# Nanobody substitutions at the Csm2 interface

The target is the bacterial CRISPR system Cms protein Csm2: MTGNALSLNKQANELGQYFAQGGERDRLSSSQIRNVLDKLQRMKSFDLTKLQLLRPLLAYAAGRHGGKVKELQKISDQAIQMVQNDQHFVNFKNFFEAIVAYHRYHGGK

The starting nanobody, numbered sequentially along the chain: QVQLQESGGGLVQPGGSLRLSCAASGTIFSSFLNGWYRQAPGKERELVASIFKGGVRLYAESVEGRFTISRDNVKNTLYLQMNSLKPEDTAMYYCRDNDLDSWGQGTQVTVSS

This is the structural model for those sequences.
């Protein structure tokens, strides 16, 4: 999982705006992914086992809610597969958290 | 049902380039047709590049700056432009549609002097 900070920030902003769009039923709600976000925020460093366990949690949320949660799950699942060391993990964590932050900035709940 | 067919592999010298194609055919075009994987002999299949709606692209560190993933939605085709190829890039390359949990047959890329 690689990229410079400017590119990752720009992509996270675009995704956050996308996820905040639509009517109440169509847009992403932070409560739909809160379990995953909470677990990720508690991880202080790269732990392959704990990171891989986020993938079924994302899939569960996607299956339960569908829609844009499934789109976030697809992006996150692929990003997790590219994490191989501490630096990749920091990049992924920052990316995922930035998506959520920009979602709220663009009016998501 | 979407069917995937990879092409464009071959034998190339170090520093060379190849462009892989993955043609998708079937009933429904997927907006999330999205990834190239590779598998070298004796190794696990690894994800090397992904593309998502809105043009977001993710790359494995080993290929960053050398490979470019792209998609032509009119032709239902996923591409992988591979530049500055190295012997370590030698592998069978597969495309995948994330919505369909299916794999193509693969196309062999061999980089040797």

All structures and effects described here come from computation, and none was measured in an experiment.

## CDR contacts along the target helices

F32→Y + F52→W + N98→K comes out behind the starting sequence in the prediction. Originally, F32 rests against target K74, F52 lies across target K74, I75 and Q78, and N98 only grazes K74 and Q78. The mutant cannot be placed reliably on the target. Larger rings may crowd this helix, and the new lysine may repel K74, but the effects cannot be separated.

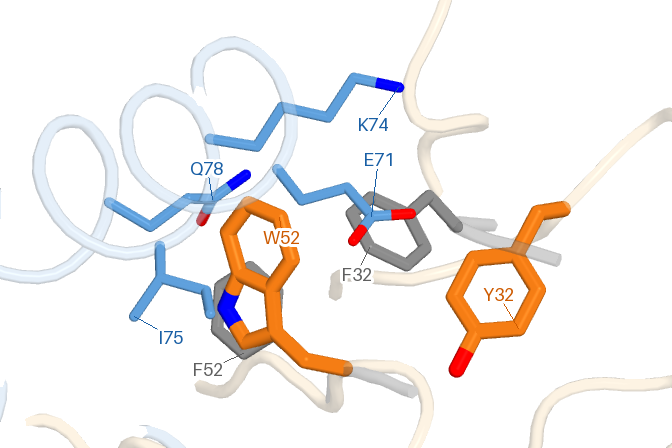
F52→W and F32→Y laid onto the parent's pose near target E71, K74, I75 and Q78, with old side chains gray, new ones orange and target residues blue. In every panel, a dashed line is a polar contact in that particular model; the description keeps to bonds found in a majority of the models.

With V56→T + L58→Y + Y59→F, predicted binding is reduced. In the parent sequence, V56 touches target Q11 and L15, L58 sits against target M1, A79 and M82, and the Y59 backbone hydrogen-bonds to target T2. No trustworthy complex emerges for the mutant. Adding hydroxyls at two largely nonpolar contacts is one possible cause.

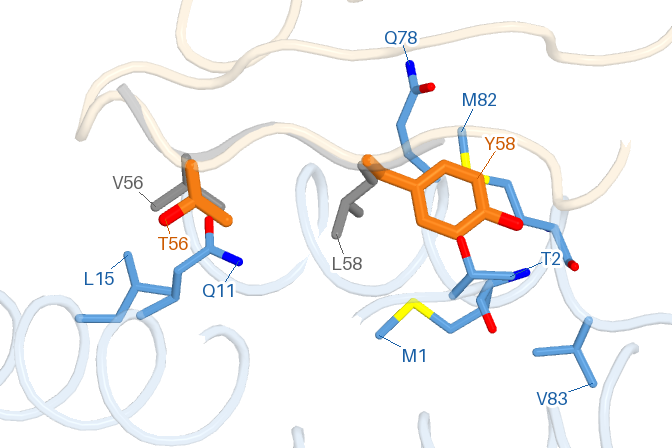
L58→Y and V56→T superimposed on the parent's pose, near target M1, Q11, L15 and M82.

For N98→Y, the predicted effect is strongly positive. Where the asparagine hardly reached the target, this CDR3 tyrosine lies along target Q73, K74, D77 and Q78 and hydrogen-bonds to Q73 and D77. The ring probably helps by covering the carbon portions of these long side chains while offering a hydroxyl to their polar ends. This mutant becomes the parent sequence.

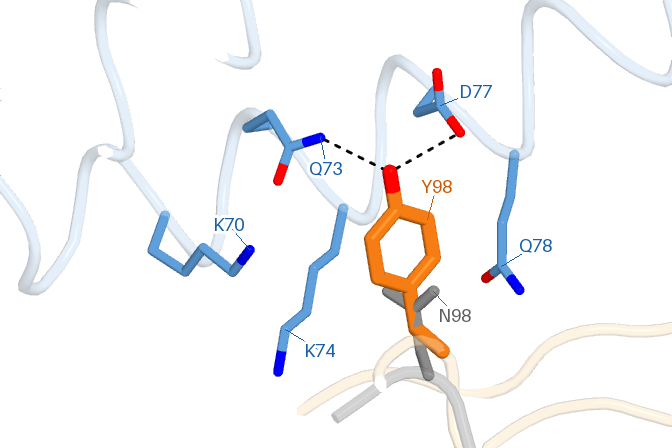
N98→Y beside target Q73, K74, D77 and Q78.

## The CDR1 edge and the CDR2 face

N34→S + V56→K falls far behind the new parent in the prediction. N34 has no consistent target contact, whereas V56 meets target Q11 and L15. The mutant's placement is uncertain. A charged lysine seems a poor partner for a leucine, though an indirect effect from position 34 is also possible.

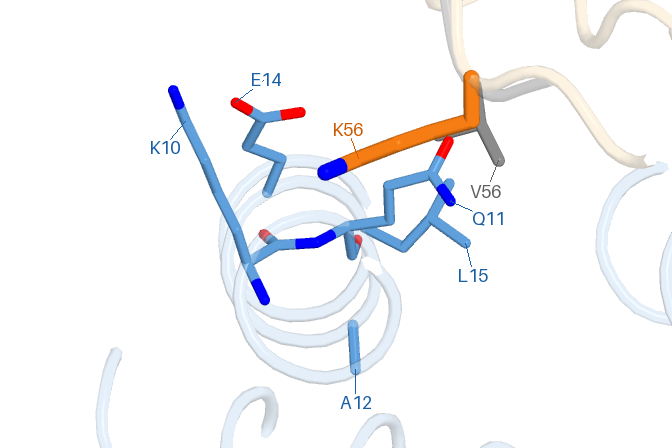
V56→K laid onto the parent's pose, near target K10, Q11, E14 and L15.

Predicted binding is greatly reduced by F29→L + N34→F. Neither CDR1 residue holds a steady contact with the target in the parent, and the mutant gives no dependable complex, so the contacts do not explain the loss.

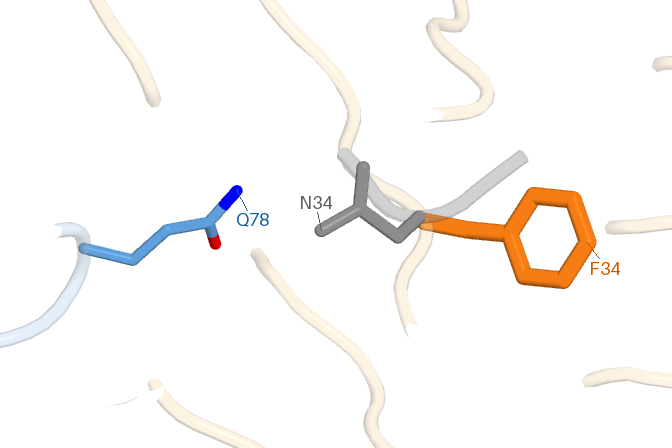
N34→F with target Q78.

The predicted effect of N34→E + S50→A + Y59→F is strongly negative. In the parent, S50 hydrogen-bonds to target Q78, Y59 brushes target M1, T2 and M82, and N34 has no regular partner. Alanine lacks the serine hydroxyl, a plausible cost, but without a reliable model of the mutant, the other substitutions remain suspects too.

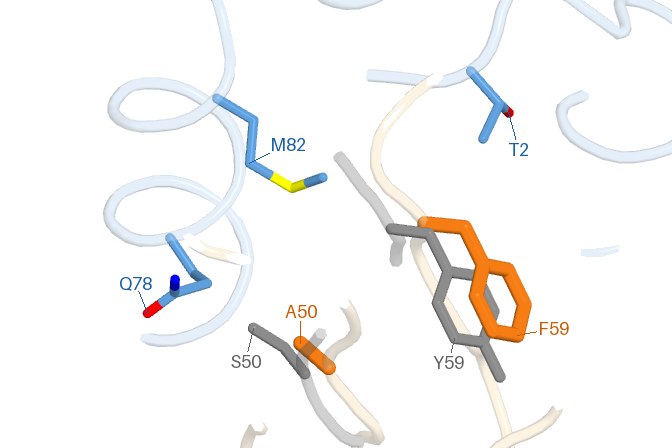
Y59→F and S50→A near target T2, Q78 and M82.

V56→L + R57→T also comes out far behind in the prediction, with no settled position on the target. The parent's V56 contacts target Q11 and L15, and R57 hydrogen-bonds to Q11 through its backbone. Threonine could make the same bond in principle, so a change in local shape is as plausible as the loss of a particular interaction.

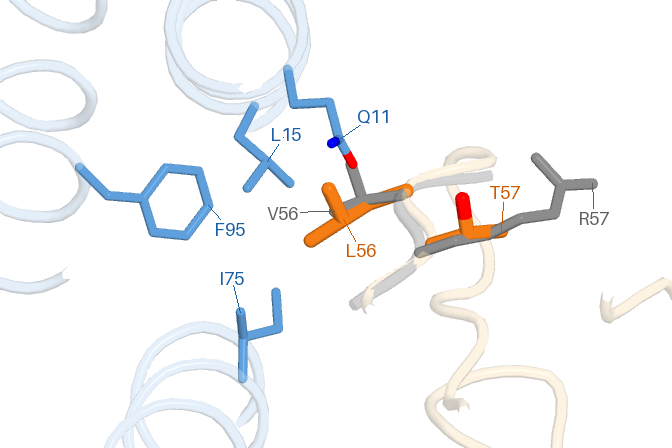
V56→L and R57→T near target Q11, L15, I75 and F95.

## CDR2 and CDR3 around target Q78 and M82

For V56→L + Y98→E, predicted binding is sharply reduced. Here the new contacts can be read. L56 keeps target Q11 but trades L15 for F95, and binder F32 picks up target E71 and I75. E98 touches and hydrogen-bonds to target Q78 and makes a backbone hydrogen bond with K74, but the tyrosine's links to Q73 and D77 are gone. Losing them while bringing an acid near D77 may account for the drop, although L56 could contribute.

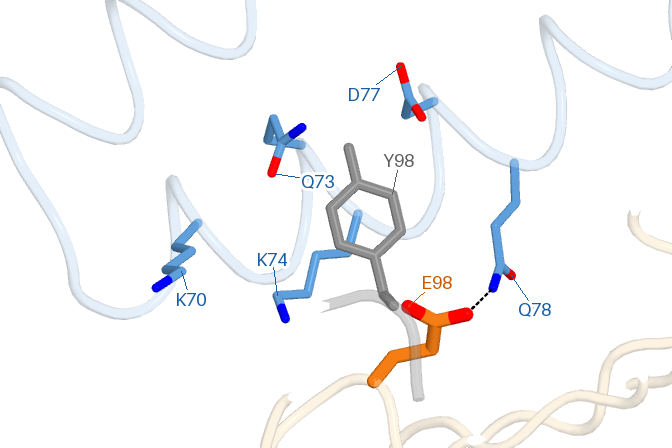
Y98→E beside target Q73, K74, D77 and Q78.

F52→I + Y59→E has a large negative predicted effect, and the complex is poorly defined. The flat ring of F52 covers target K74, I75 and Q78, which a shorter, branched isoleucine may do less well. Meanwhile, glutamate puts a charge where Y59 skims target M1, T2 and M82. Either could be responsible.

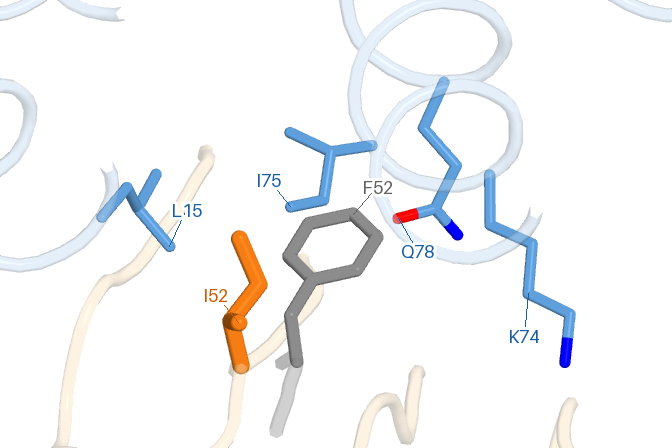
F52→I near target L15, K74, I75 and Q78.

The prediction puts K53→R + L58→Y far behind the parent. K53 forms a salt bridge with target E71, and L58 nestles against target A79, M82 and F95. The mutant has no convincing placement. Arginine preserves the charge, and both mutants containing Y58 fare poorly, which suggests that this hydrophobic spot suits leucine better than a long, polar-tipped ring. Neither tests that substitution alone.

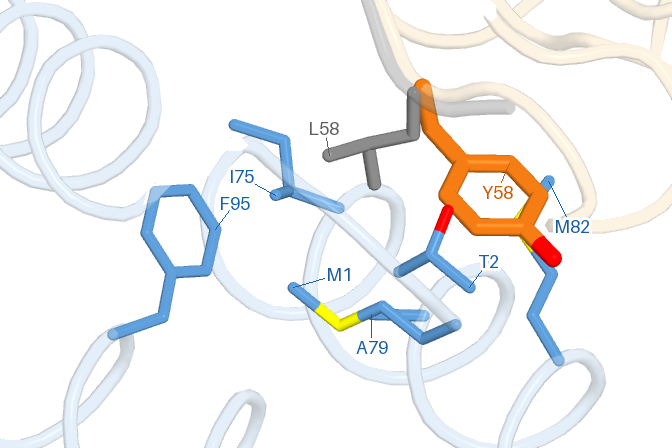
L58→Y overlaid on the parent's pose, near target I75, A79, M82 and F95.

With S50→F + Y98→W, predicted binding is much reduced and the docking is unreliable. Both substitutions remove a hydroxyl: S50 bonds to target Q78, and Y98 bonds to target Q73 and D77. Both also add bulk beside Q78, so crowding could compound the lost hydrogen bonds.

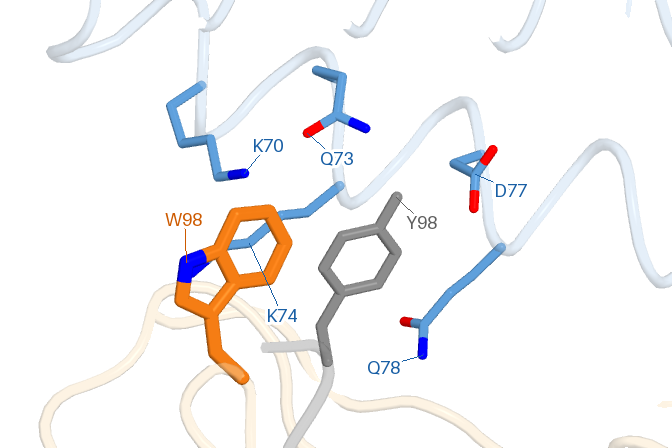
Y98→W laid onto the parent's pose, beside target Q73, K74, D77 and Q78.

Y59→L alone has a strongly negative predicted effect. The tyrosine makes only glancing contact with target M1, T2 and M82, yet the mutant yields no credible complex. Such light contacts do not explain the result. Y59 may instead support the nanobody's own binding surface, which would fit the poor predictions for the mutants carrying phenylalanine or glutamate here.

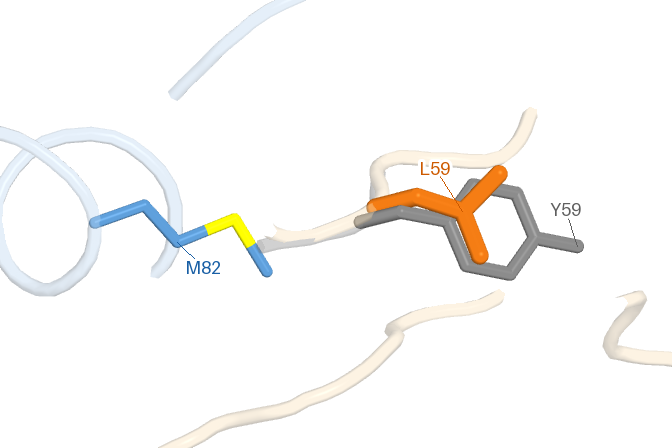
Y59→L with target M82.

## CDR1 and the CDR2 tip near target L15 and Y18

F32→N + G55→I comes out ahead in the prediction. Neither position has a steady target contact in the current parent. Now N32 hydrogen-bonds to target E71, and I55 lies against target E14, L15 and Y18. Binder F52 also gives up target Q78 and gains L15, Y18 and E71. The amide suits an acidic partner, and isoleucine supplies nonpolar surface that glycine lacks, so both may help. The pair is carried forward into the parent sequence.

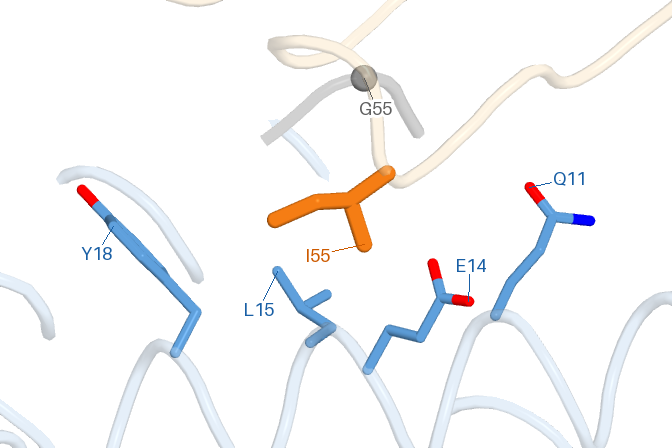
G55→I beside target Q11, E14, L15 and Y18.

Predicted binding is improved by N34→F + G54→R, and both join the parent sequence. Position 34 just grazes target Q78 before and after, while position 54 has no stable contact as either residue. The contacts leave the gain unexplained. N34→F was part of an unfavorable mutant earlier, so its effect may depend on the surrounding sequence.

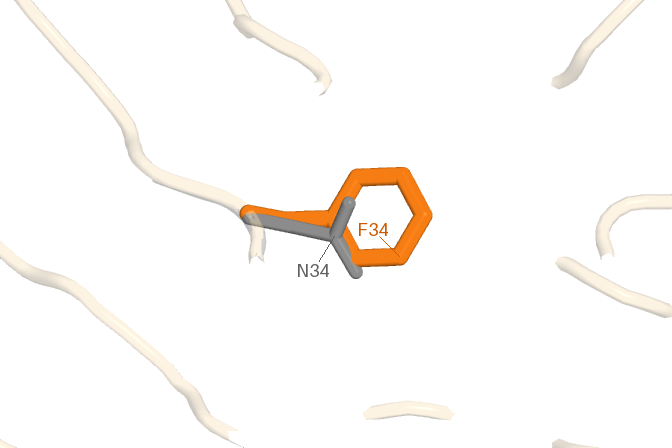
N34→F, with no target residue close enough to be drawn.

For F29→L + V56→F + Y98→N, the predicted effect is positive. V56 touches target L15 and F95 in this parent, and F56 extends that contact to Q11 and I75. The ring may fill this mostly hydrophobic site better than valine or the threonine, lysine and leucine tried earlier, though none was tested alone. Y98 by now engages only target Q78, which may make it easier to give up, and N98 makes a backbone hydrogen bond with target K74. Position 29 has no steady contact either way.

Elsewhere, binder N32 gains a hydrogen bond to target Y18, and binder L58 reaches target Q78. Against that, L33 loses target Q78, I55 loses target Y18, and Y59 loses a backbone bond to target T2. Binder D99 also ends up near the like-charged target E71. All three substitutions are carried forward.

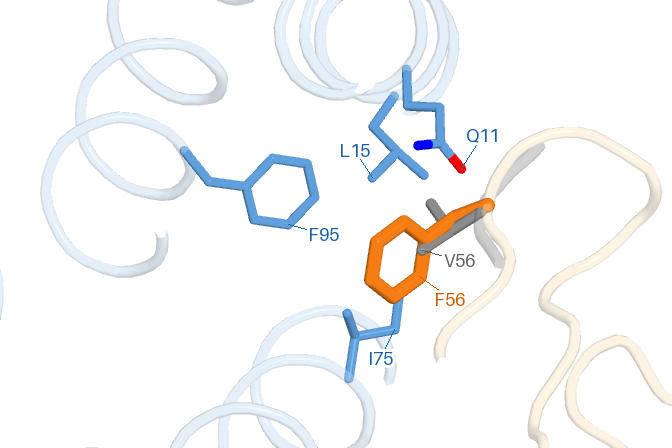
V56→F among target Q11, L15, I75 and F95.

S30→G leaves predicted binding essentially unchanged. Neither serine nor glycine has a lasting contact with the target at this CDR1 position, consistent with the lack of effect. The parent keeps S30.

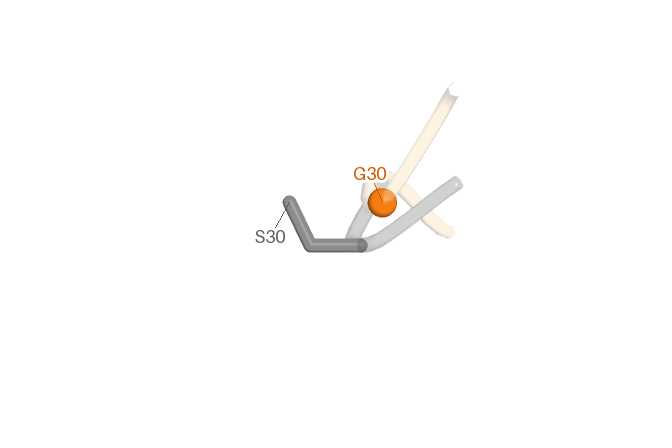
S30→G, with no target residue near enough to show.

## The interface as a whole

The best design is the mutant made by F29→L + V56→F + Y98→N, which comes out far ahead of the start in the prediction and has a confidently modelled interface. Relative to the start it carries F29→L + F32→N + N34→F + G54→R + G55→I + V56→F, with position 98 back to asparagine.

Its sequence is: QVQLQESGGGLVQPGGSLRLSCAASGTILSSNLFGWYRQAPGKERELVASIFKRIFRLYAESVEGRFTISRDNVKNTLYLQMNSLKPEDTAMYYCRDNDLDSWGQGTQVTVSS

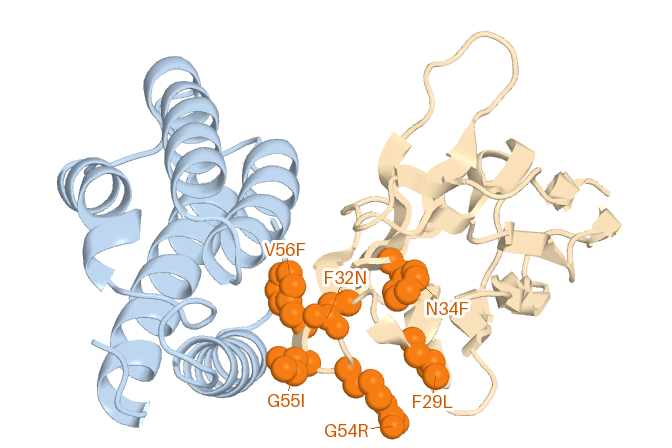
The whole final complex, with the target pale blue, the binder pale orange and side chains that differ from the start as orange spheres.

The predictions favor a hydrophobic CDR2 face against the target's helices. Aromatic F52 and F56 cover the patch around target L15 and I75, reaching Y18 and F95 respectively. Aliphatic I55 meets target E14 and L15, while L58 and framework L47 cover target Q78 and M82.

Around that core, they favor small polar side chains: N32 for target Y18 and E71, and S50 for target Q78. Backbone bonds from R57 to target Q11 and from N98 to target K74 add to these, and framework E61 and E64 bond to target H88 and T2. Tyrosine at 98 is strongly favored where it can reach target Q73 and D77, but appears dispensable once the interface shifts.

The clearest thing to avoid is replacing Y59, since leucine alone is predicted to be very costly. With less certainty, because they appear only in combinations, the predictions disfavor polar or charged residues at 56, tyrosine at 58, replacing S50 or F52, and lysine, glutamate or tryptophan at 98.